Designing a minibinder for a DUF371 domain-containing protein

The target is a DUF371 domain-containing protein from unclassified Candidatus Bathyarchaeota, possibly one domain of a longer chain. Its site is mostly loops, including His19 to Ser21, Arg34, Asn36 and Lys97 to Phe100, with Arg96 on a strand and Lys115 on a helix.

Target sequence: MGCEDVLWVYGHPNIRATHHSTIEFTKDPFCTLRGNCILGVKASKSVADLNEELKAEIRKGRKVWVRISCGGFTDELYGFGSRKLELKDPRSMVIRKSGFIDSRTLLINANKSAKDIDRKLVQKMMDPRSRALVEIYV

The starting binder, 80 residues long, meets this site with its second and third helices: NKEEILQMIEYLSEPEEFESEEDGFYYISDMFEYQFYKLGLDELMDEFDELIDEMEEAGQKSVKALKAKIIEMLKKYLEQ

Predicted structure:
């Protein structure tokens, strides 16, 4: 209860969201075409900035939901935490379909990657004026 | 980077168990994408992206096949 957090992210003309295994939200104000996992830039929070109650649940290995909303379009996915997650990266957060963990990893064993996100939502995120709400909850 | 490449080949040559072929495929994919990025190996990164796309399009999410393809890429790189 109350184990949730939210962040804002913005669109960018180079967002394609075609990566086969990950989704990334980043505080960076830019995205190159090589960054095909990125779904939002200028994020208001990195994985480090998430509230401590939520981080504690993530470190317990809980199932975690993520809902992304922009311009009347919404998509939802889930993944799992892990006791191995650092949750300290100051710049971004990455959701992974695999069990691979690096410093940016928020969730593993997710049911969706960037290529699985609703294409209408991705199209909205190609506009730098678009703002999406990302809700993360247990 | 020659020593790091040889270490990658050695890693790929060892048996490893995954919960499923698909889990292993994505795990190895994520791991090697990170290694190539970290080491600044842009040519290998580009070739790897194409390899993964081709394998997924063909429905070939096999750990054994992926490992074999990566080893081939790395050996070719070392021969230059």
């Amino acid at each position: 209860m109350g184990c949730e957090d939210v962040l804002w992210v913005y669109g960018h003309p180079n967002i394609r969201a075609t990566h086969h295994s990950t989704i990334e939200f980043t505080k960076d104000p830019f995205c190159t075409l090589r960054g095909n996992c990125i779904l939002g830039v200028k994020a208001s929070k990195s994985v480090a900035d998430l509230n401590e109650e939520l981080k504690a649940e993530i470190r317990k290995g809980r199932k975690v939901w993520v809902r992304i909303s922009c311009g009347g379009f919404t998509d939802e996915l889930y993944g799992f935490g892990s006791r191995k997650l650092e949750l300290k990266d100051p710049r971004s957060m990455v959701i992974r379909k695999s069990g691979f963990i690096d410093s940016r990893t928020l969730l593993i064993n997710a049911n969706k990657s960037a290529k699985d996100i609703d294409r209408k939502l991705v199209q909205k995120m190609m506009d730098p004026r678009s703002r999406a709400l990302v809700e993360i909850y247990v | 980077n020659k020593e790091e490449i040889l270490q990658m080949i050695e890693y790929l040559s060892e048996p490893e168990e995954f919960e499923s072929e698909e889990d292993g495929f994505y795990y190895i994919s994520d791991m090697f994408e990170y290694q190539f990025y970290k080491l600044g190996l842009d040519e290998l990164m580009d070739e790897f992206d194409e390899l993964i796309d081709e394998m997924e399009e063909a429905g070939q999410k096999s750990v054994k096949a992926l490992k074999a393809k990566i080893i081939e890429m790395l050996k070719k790189y070392l021969e230059q």

Every structure and binding effect here is computed rather than measured. Each variant is compared with the baseline, the best design so far.

How does M31A+D42W affect binding strength? It is predicted to increase. On the binder's second helix, Ala31 keeps methionine's contact with target Phe100, so a small side chain appears sufficient. On the third, Trp42 only grazes target Arg34, as aspartate did. These contacts don't explain the gain, and both changes enter the baseline.

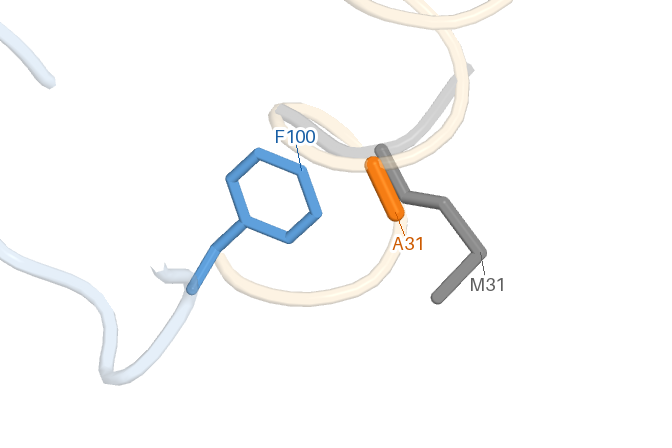
M31A beside target Phe100, with the old side chain gray, the new one orange and target residues blue. Only one of the repeated predictions is pictured each time, with dashes for its possible hydrogen bonds; only those that persist from model to model count as bonds in the text.

If the binder carried Y34S+D53Y, would it bind more strongly? No, predicted binding stays about the same. Binder Ser34 still touches target Phe100 and replaces tyrosine's packing against target Asp102 with a hydrogen bond. Binder position 53 loses its faint contact with target His20. The baseline stays.

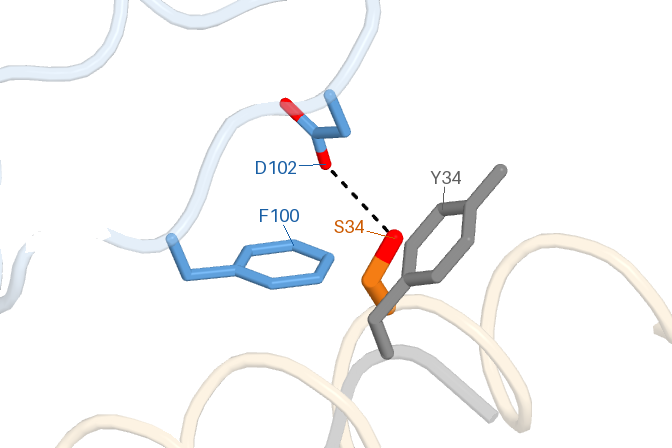
Y34S with target Phe100 and Asp102.

Does S29R+W42D damage binding? It does, severely, in the prediction, and the binder cannot be placed reliably. Binder Ser29 had hydrogen-bonded to target His20, and arginine may be too long for that spot. Since position 42 merely regains its original aspartate, S29R is the likelier cause.

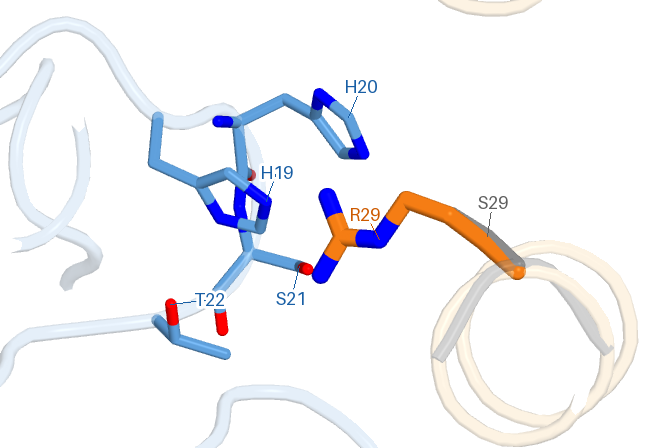
S29R, laid onto the earlier design's pose, with target His19, His20, Ser21 and Thr22.

What does S29R+M45E do to the strength of the complex? It greatly weakens the modelled complex, again leaving the pose uncertain. Binder Met45, on the third helix, had no lasting target contact to lose. Suspicion falls on the shared change, which removes the serine's bond to target His20.

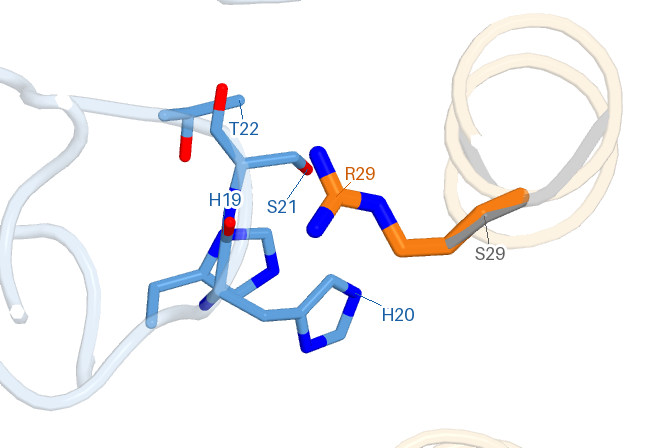
S29R, overlaid on the earlier design's pose, near target His19 to Thr22.

Does Y27Q+S29D reduce affinity? Yes, predicted affinity drops sharply, with no dependable pose. The binder gives up both the Tyr27 ring, which lay against target Gly99 and Phe100, and the Ser29 hydroxyl that bonded to target His20. Either loss could be responsible.

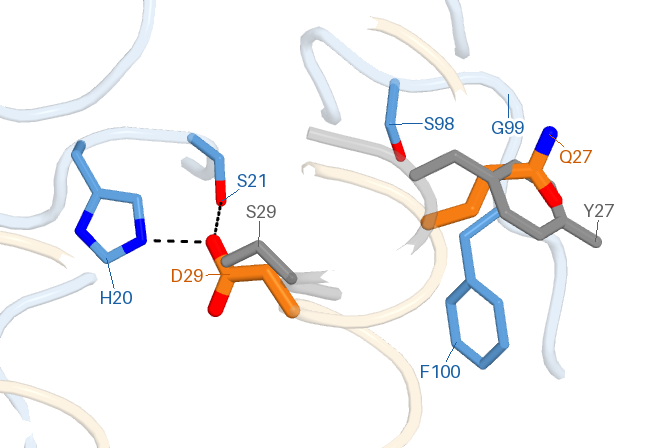
Y27Q and S29D with target His20, Ser21, Ser98, Gly99 and Phe100.

Does binding survive D30Q intact? No, it is predicted to weaken, and the binder's placement becomes doubtful. Binder Asp30 hydrogen-bonded to the target's Ser21 and Ser98, formed a salt bridge with its Arg96 and touched its Phe100. Glutamine is longer and uncharged, so it probably cannot maintain that network.

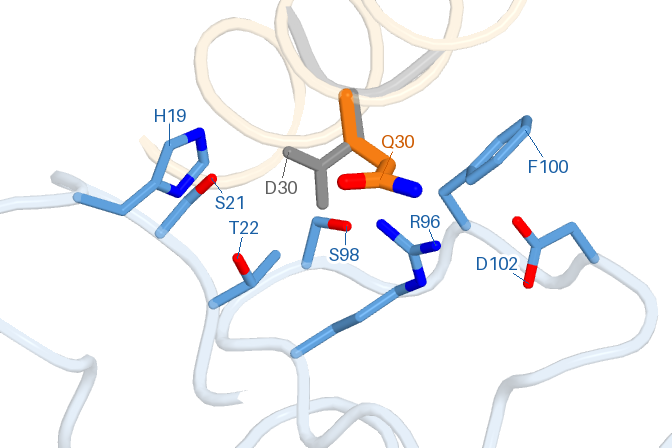
D30Q, laid onto the earlier design's pose, among target residues including Ser21, Arg96, Ser98 and Phe100.

What is the impact of Y26S+D53Y? Computed binding strength decreases, and no trustworthy pose emerges. Binder Tyr26 rested against target His20, Ser21 and Ser98, a surface serine is too small to cover. D53Y was tolerated in an earlier pair, which suggests that the missing ring at 26 matters more.

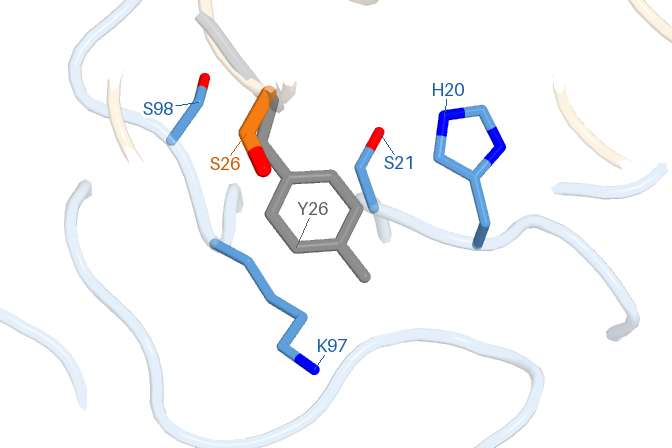
Y26S with target His20, Ser21, Lys97 and Ser98.

Would F48L make binding stronger? Yes, according to the prediction. Neither phenylalanine nor leucine at this third-helix position steadily touches the target, but nearby binder Met45 now lies against target Arg34. The smaller side chain may let the helix settle differently. F48L joins the baseline.

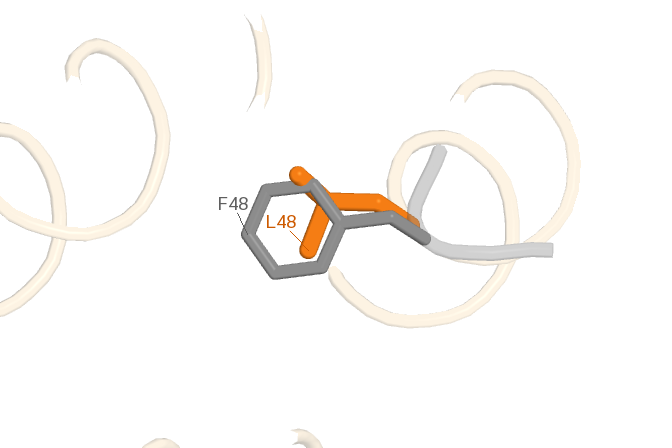
F48L, with no target residue close enough to be drawn.

Does D53H harm binding? It does; predicted binding suffers. Binder Asp53 brushed target His20, whereas histidine makes no lasting contact, although binder Glu56 now reaches His20. Tyrosine here also lost contact, in a pair with little net effect, so the contacts don't fully explain the decline.

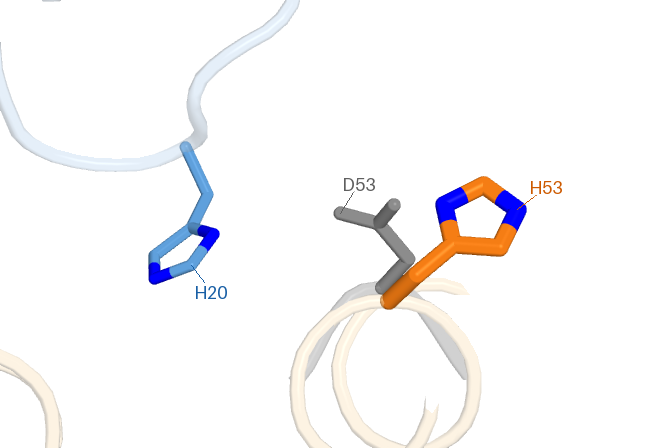
D53H near target His20.

What does D23K+I52V do to the complex? It is predicted to strengthen it. Binder Asp23 skimmed target Ser98, Gly99 and Asn109, while lysine skims only Asn109. Binder Val52 keeps isoleucine's contact with target His20, and neighbouring Asp53 gains a hydrogen bond to that histidine, perhaps outweighing the packing lost between binder Glu33 and target His19. Neither change can be credited alone, and both are carried forward.

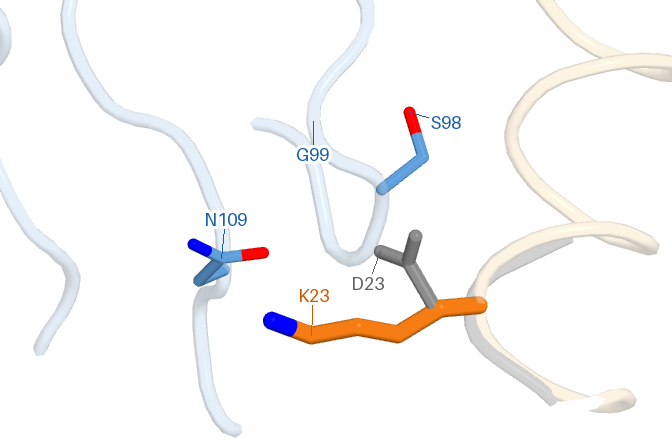
D23K with target Ser98, Gly99 and Asn109.

Does Y27F+E56N lower affinity? Yes, the computed affinity falls. Binder Phe27 preserves the ring's contacts with target Gly99 and Phe100. Binder position 56 trades its salt bridge with target Lys115 for packing and a hydrogen bond at target His20, while binder Ser29 and Val52 lose their hold on that histidine. The rearrangement may cost more than it returns.

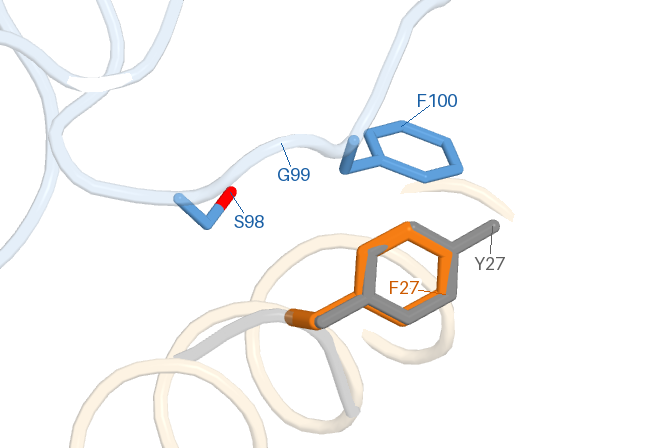
Y27F with target Ser98, Gly99 and Phe100.

Does binding come through E33K intact? No, it weakens greatly in the model. Like glutamate, binder Lys33 hydrogen-bonds to target His19, and it adds packing there and a bond to target Asn36. Binder Asp46 also gains packing against target Arg34, but Ser29 loses its bond to target His20. Extra contacts need not help: this patch may suit an acid much better than a positive charge.

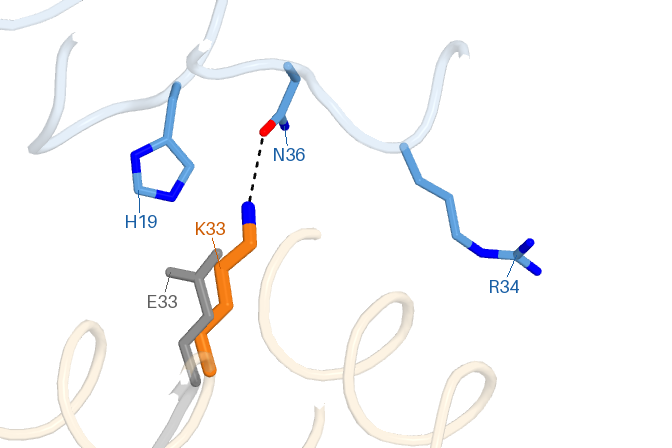
E33K with target His19, Arg34 and Asn36.

How does E56I affect binding strength? Predicted strength is essentially unaffected. Binder position 56 exchanges its salt bridge with target Lys115 for nonpolar contact with target His20, apparently an even trade. The baseline keeps Glu56.

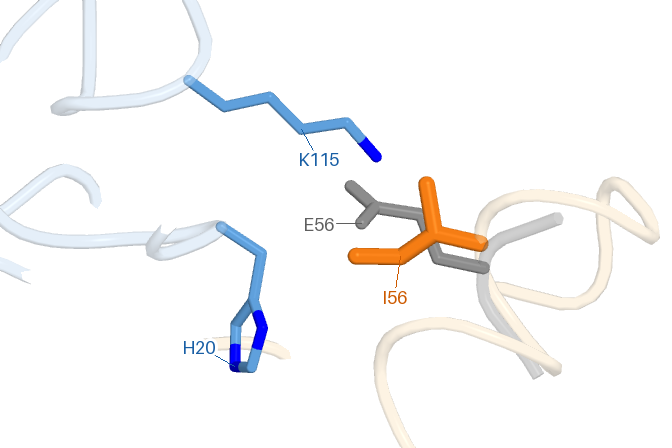
E56I with target His20 and Lys115.

If the binder carried S29L+E33L, would binding get stronger? No, it is expected to weaken drastically, and the pose becomes unreliable. Leucine side chains cannot supply the hydrogen bonds that binder Ser29 and Glu33 made to target His20 and His19, which plausibly accounts for the loss.

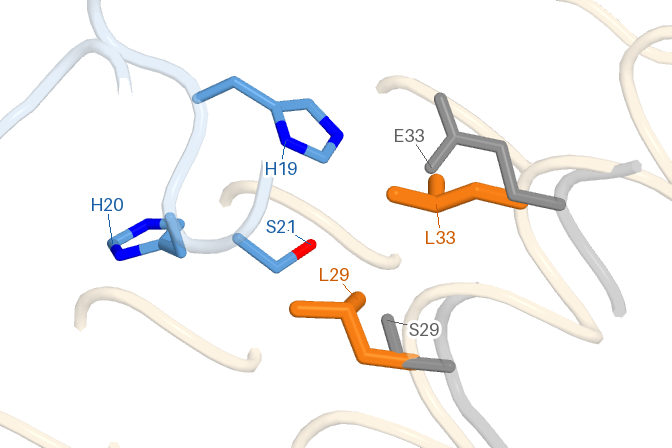
S29L and E33L with target His19, His20 and Ser21.

Does E33M+E56Y damage binding? It does; modelled binding suffers badly. Binder Met33 loses the bond to target His19. Binder Tyr56 leans on target His20 and Lys115, and binder Glu57 takes over the salt bridge, but the binder's Ser29 and Met45 lose their contacts with target His20 and Arg34. Given the result with E33K, removing Glu33 is the likelier cause.

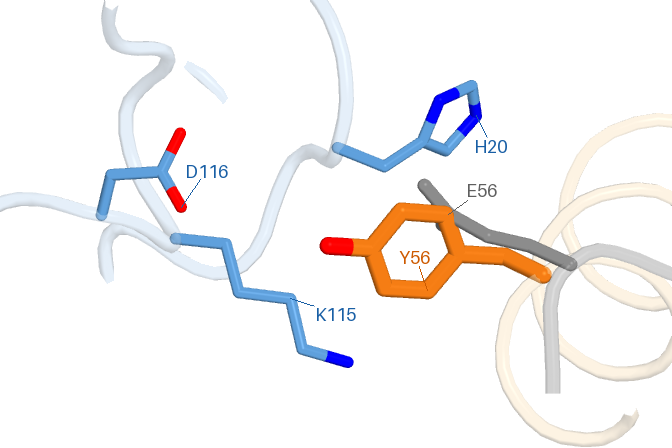
E56Y with target His20, Lys115 and Asp116.

What does Y37S+E56I do to the strength of the complex? It strengthens the predicted complex. Binder Ile56 again swaps the bridge to target Lys115 for contact with target His20, and binder Trp42 now rests on target Arg34. Since E56I alone was neutral, Y37S appears to make the difference, presumably indirectly, as neither side chain at this second-helix position holds a target contact. Both changes enter the baseline.

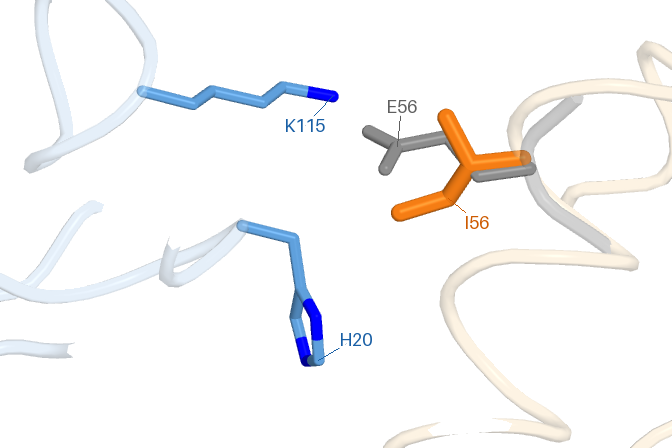
E56I beside target His20 and Lys115.

Does L39A reduce affinity? No, predicted affinity stays about where it was. This second-helix position of the binder has no lasting target contact before or after, consistent with the small effect. The baseline keeps leucine.

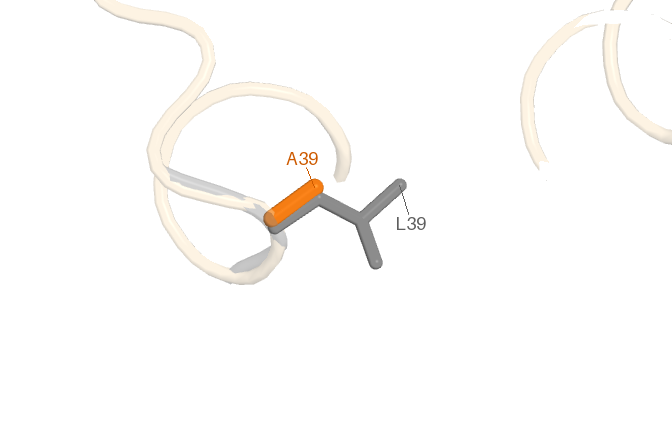
L39A, with no target residue near enough to show.

Does binding survive E33L+Y34R intact? No, a large loss is predicted. Binder Leu33 only grazes target His19 and His20, giving up glutamate's hydrogen bond and packing at His19. Binder Arg34 keeps tyrosine's contact with target Phe100 and forms a salt bridge with target Asp102, but sits against the like charge of target Arg104. Both changes may contribute.

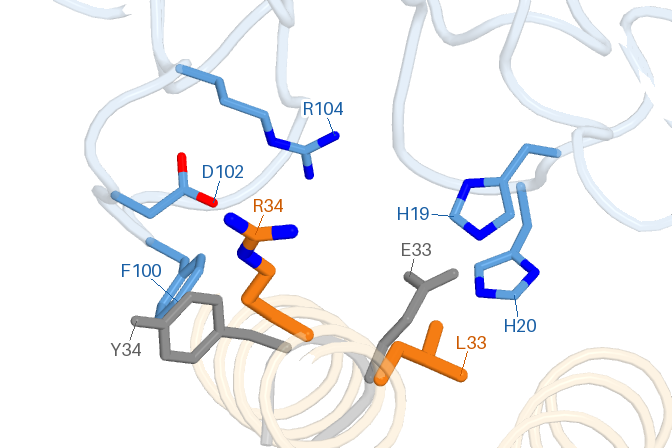
E33L and Y34R with target His19, His20, Phe100, Asp102 and Arg104.

The best design overall carries D23K+M31A+Y37S+D42W+F48L+I52V+E56I. It is predicted to bind far better than the starting design, with a confidently modelled interface.

Final sequence: NKEEILQMIEYLSEPEEFESEEKGFYYISDAFEYQFSKLGLWELMDELDELVDEMIEAGQKSVKALKAKIIEMLKKYLEQ

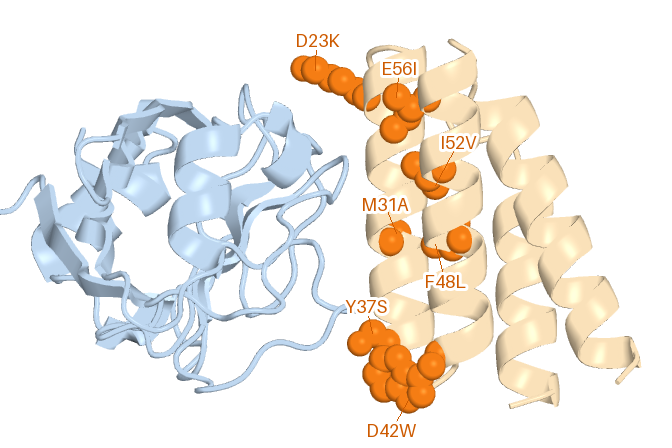
The whole final complex, with the target pale blue, the binder pale orange and side chains that differ from the start as orange spheres.

The predictions favor a polar core on the binder's second helix: Asp30 for the target's Ser21, Arg96 and Ser98, Glu33 for its His19, and a small Ser29 for its His20. Around that core they favor aromatic rings at binder positions 26 and 27, covering target His20, Ser21 and Ser98 to Phe100. Binder Ala31 and Tyr34 also meet Phe100. The evidence for positions 26, 27 and 29 comes only from paired changes.

On the third helix, the favored design surrounds target His20 with nonpolar Val52 and Ile56 and hydrogen-bonding Asp53. It meets target Arg34 with Trp42, Met45 and acidic Asp46, while binder Asp49 bonds to target Asn36. Away from direct contact, the smaller Leu48 and Ser37 are favored in the binder. The predictions argue against bulky or acidic replacements at binder position 29, glutamine at 30, positive or nonpolar side chains at 33, and histidine at 53.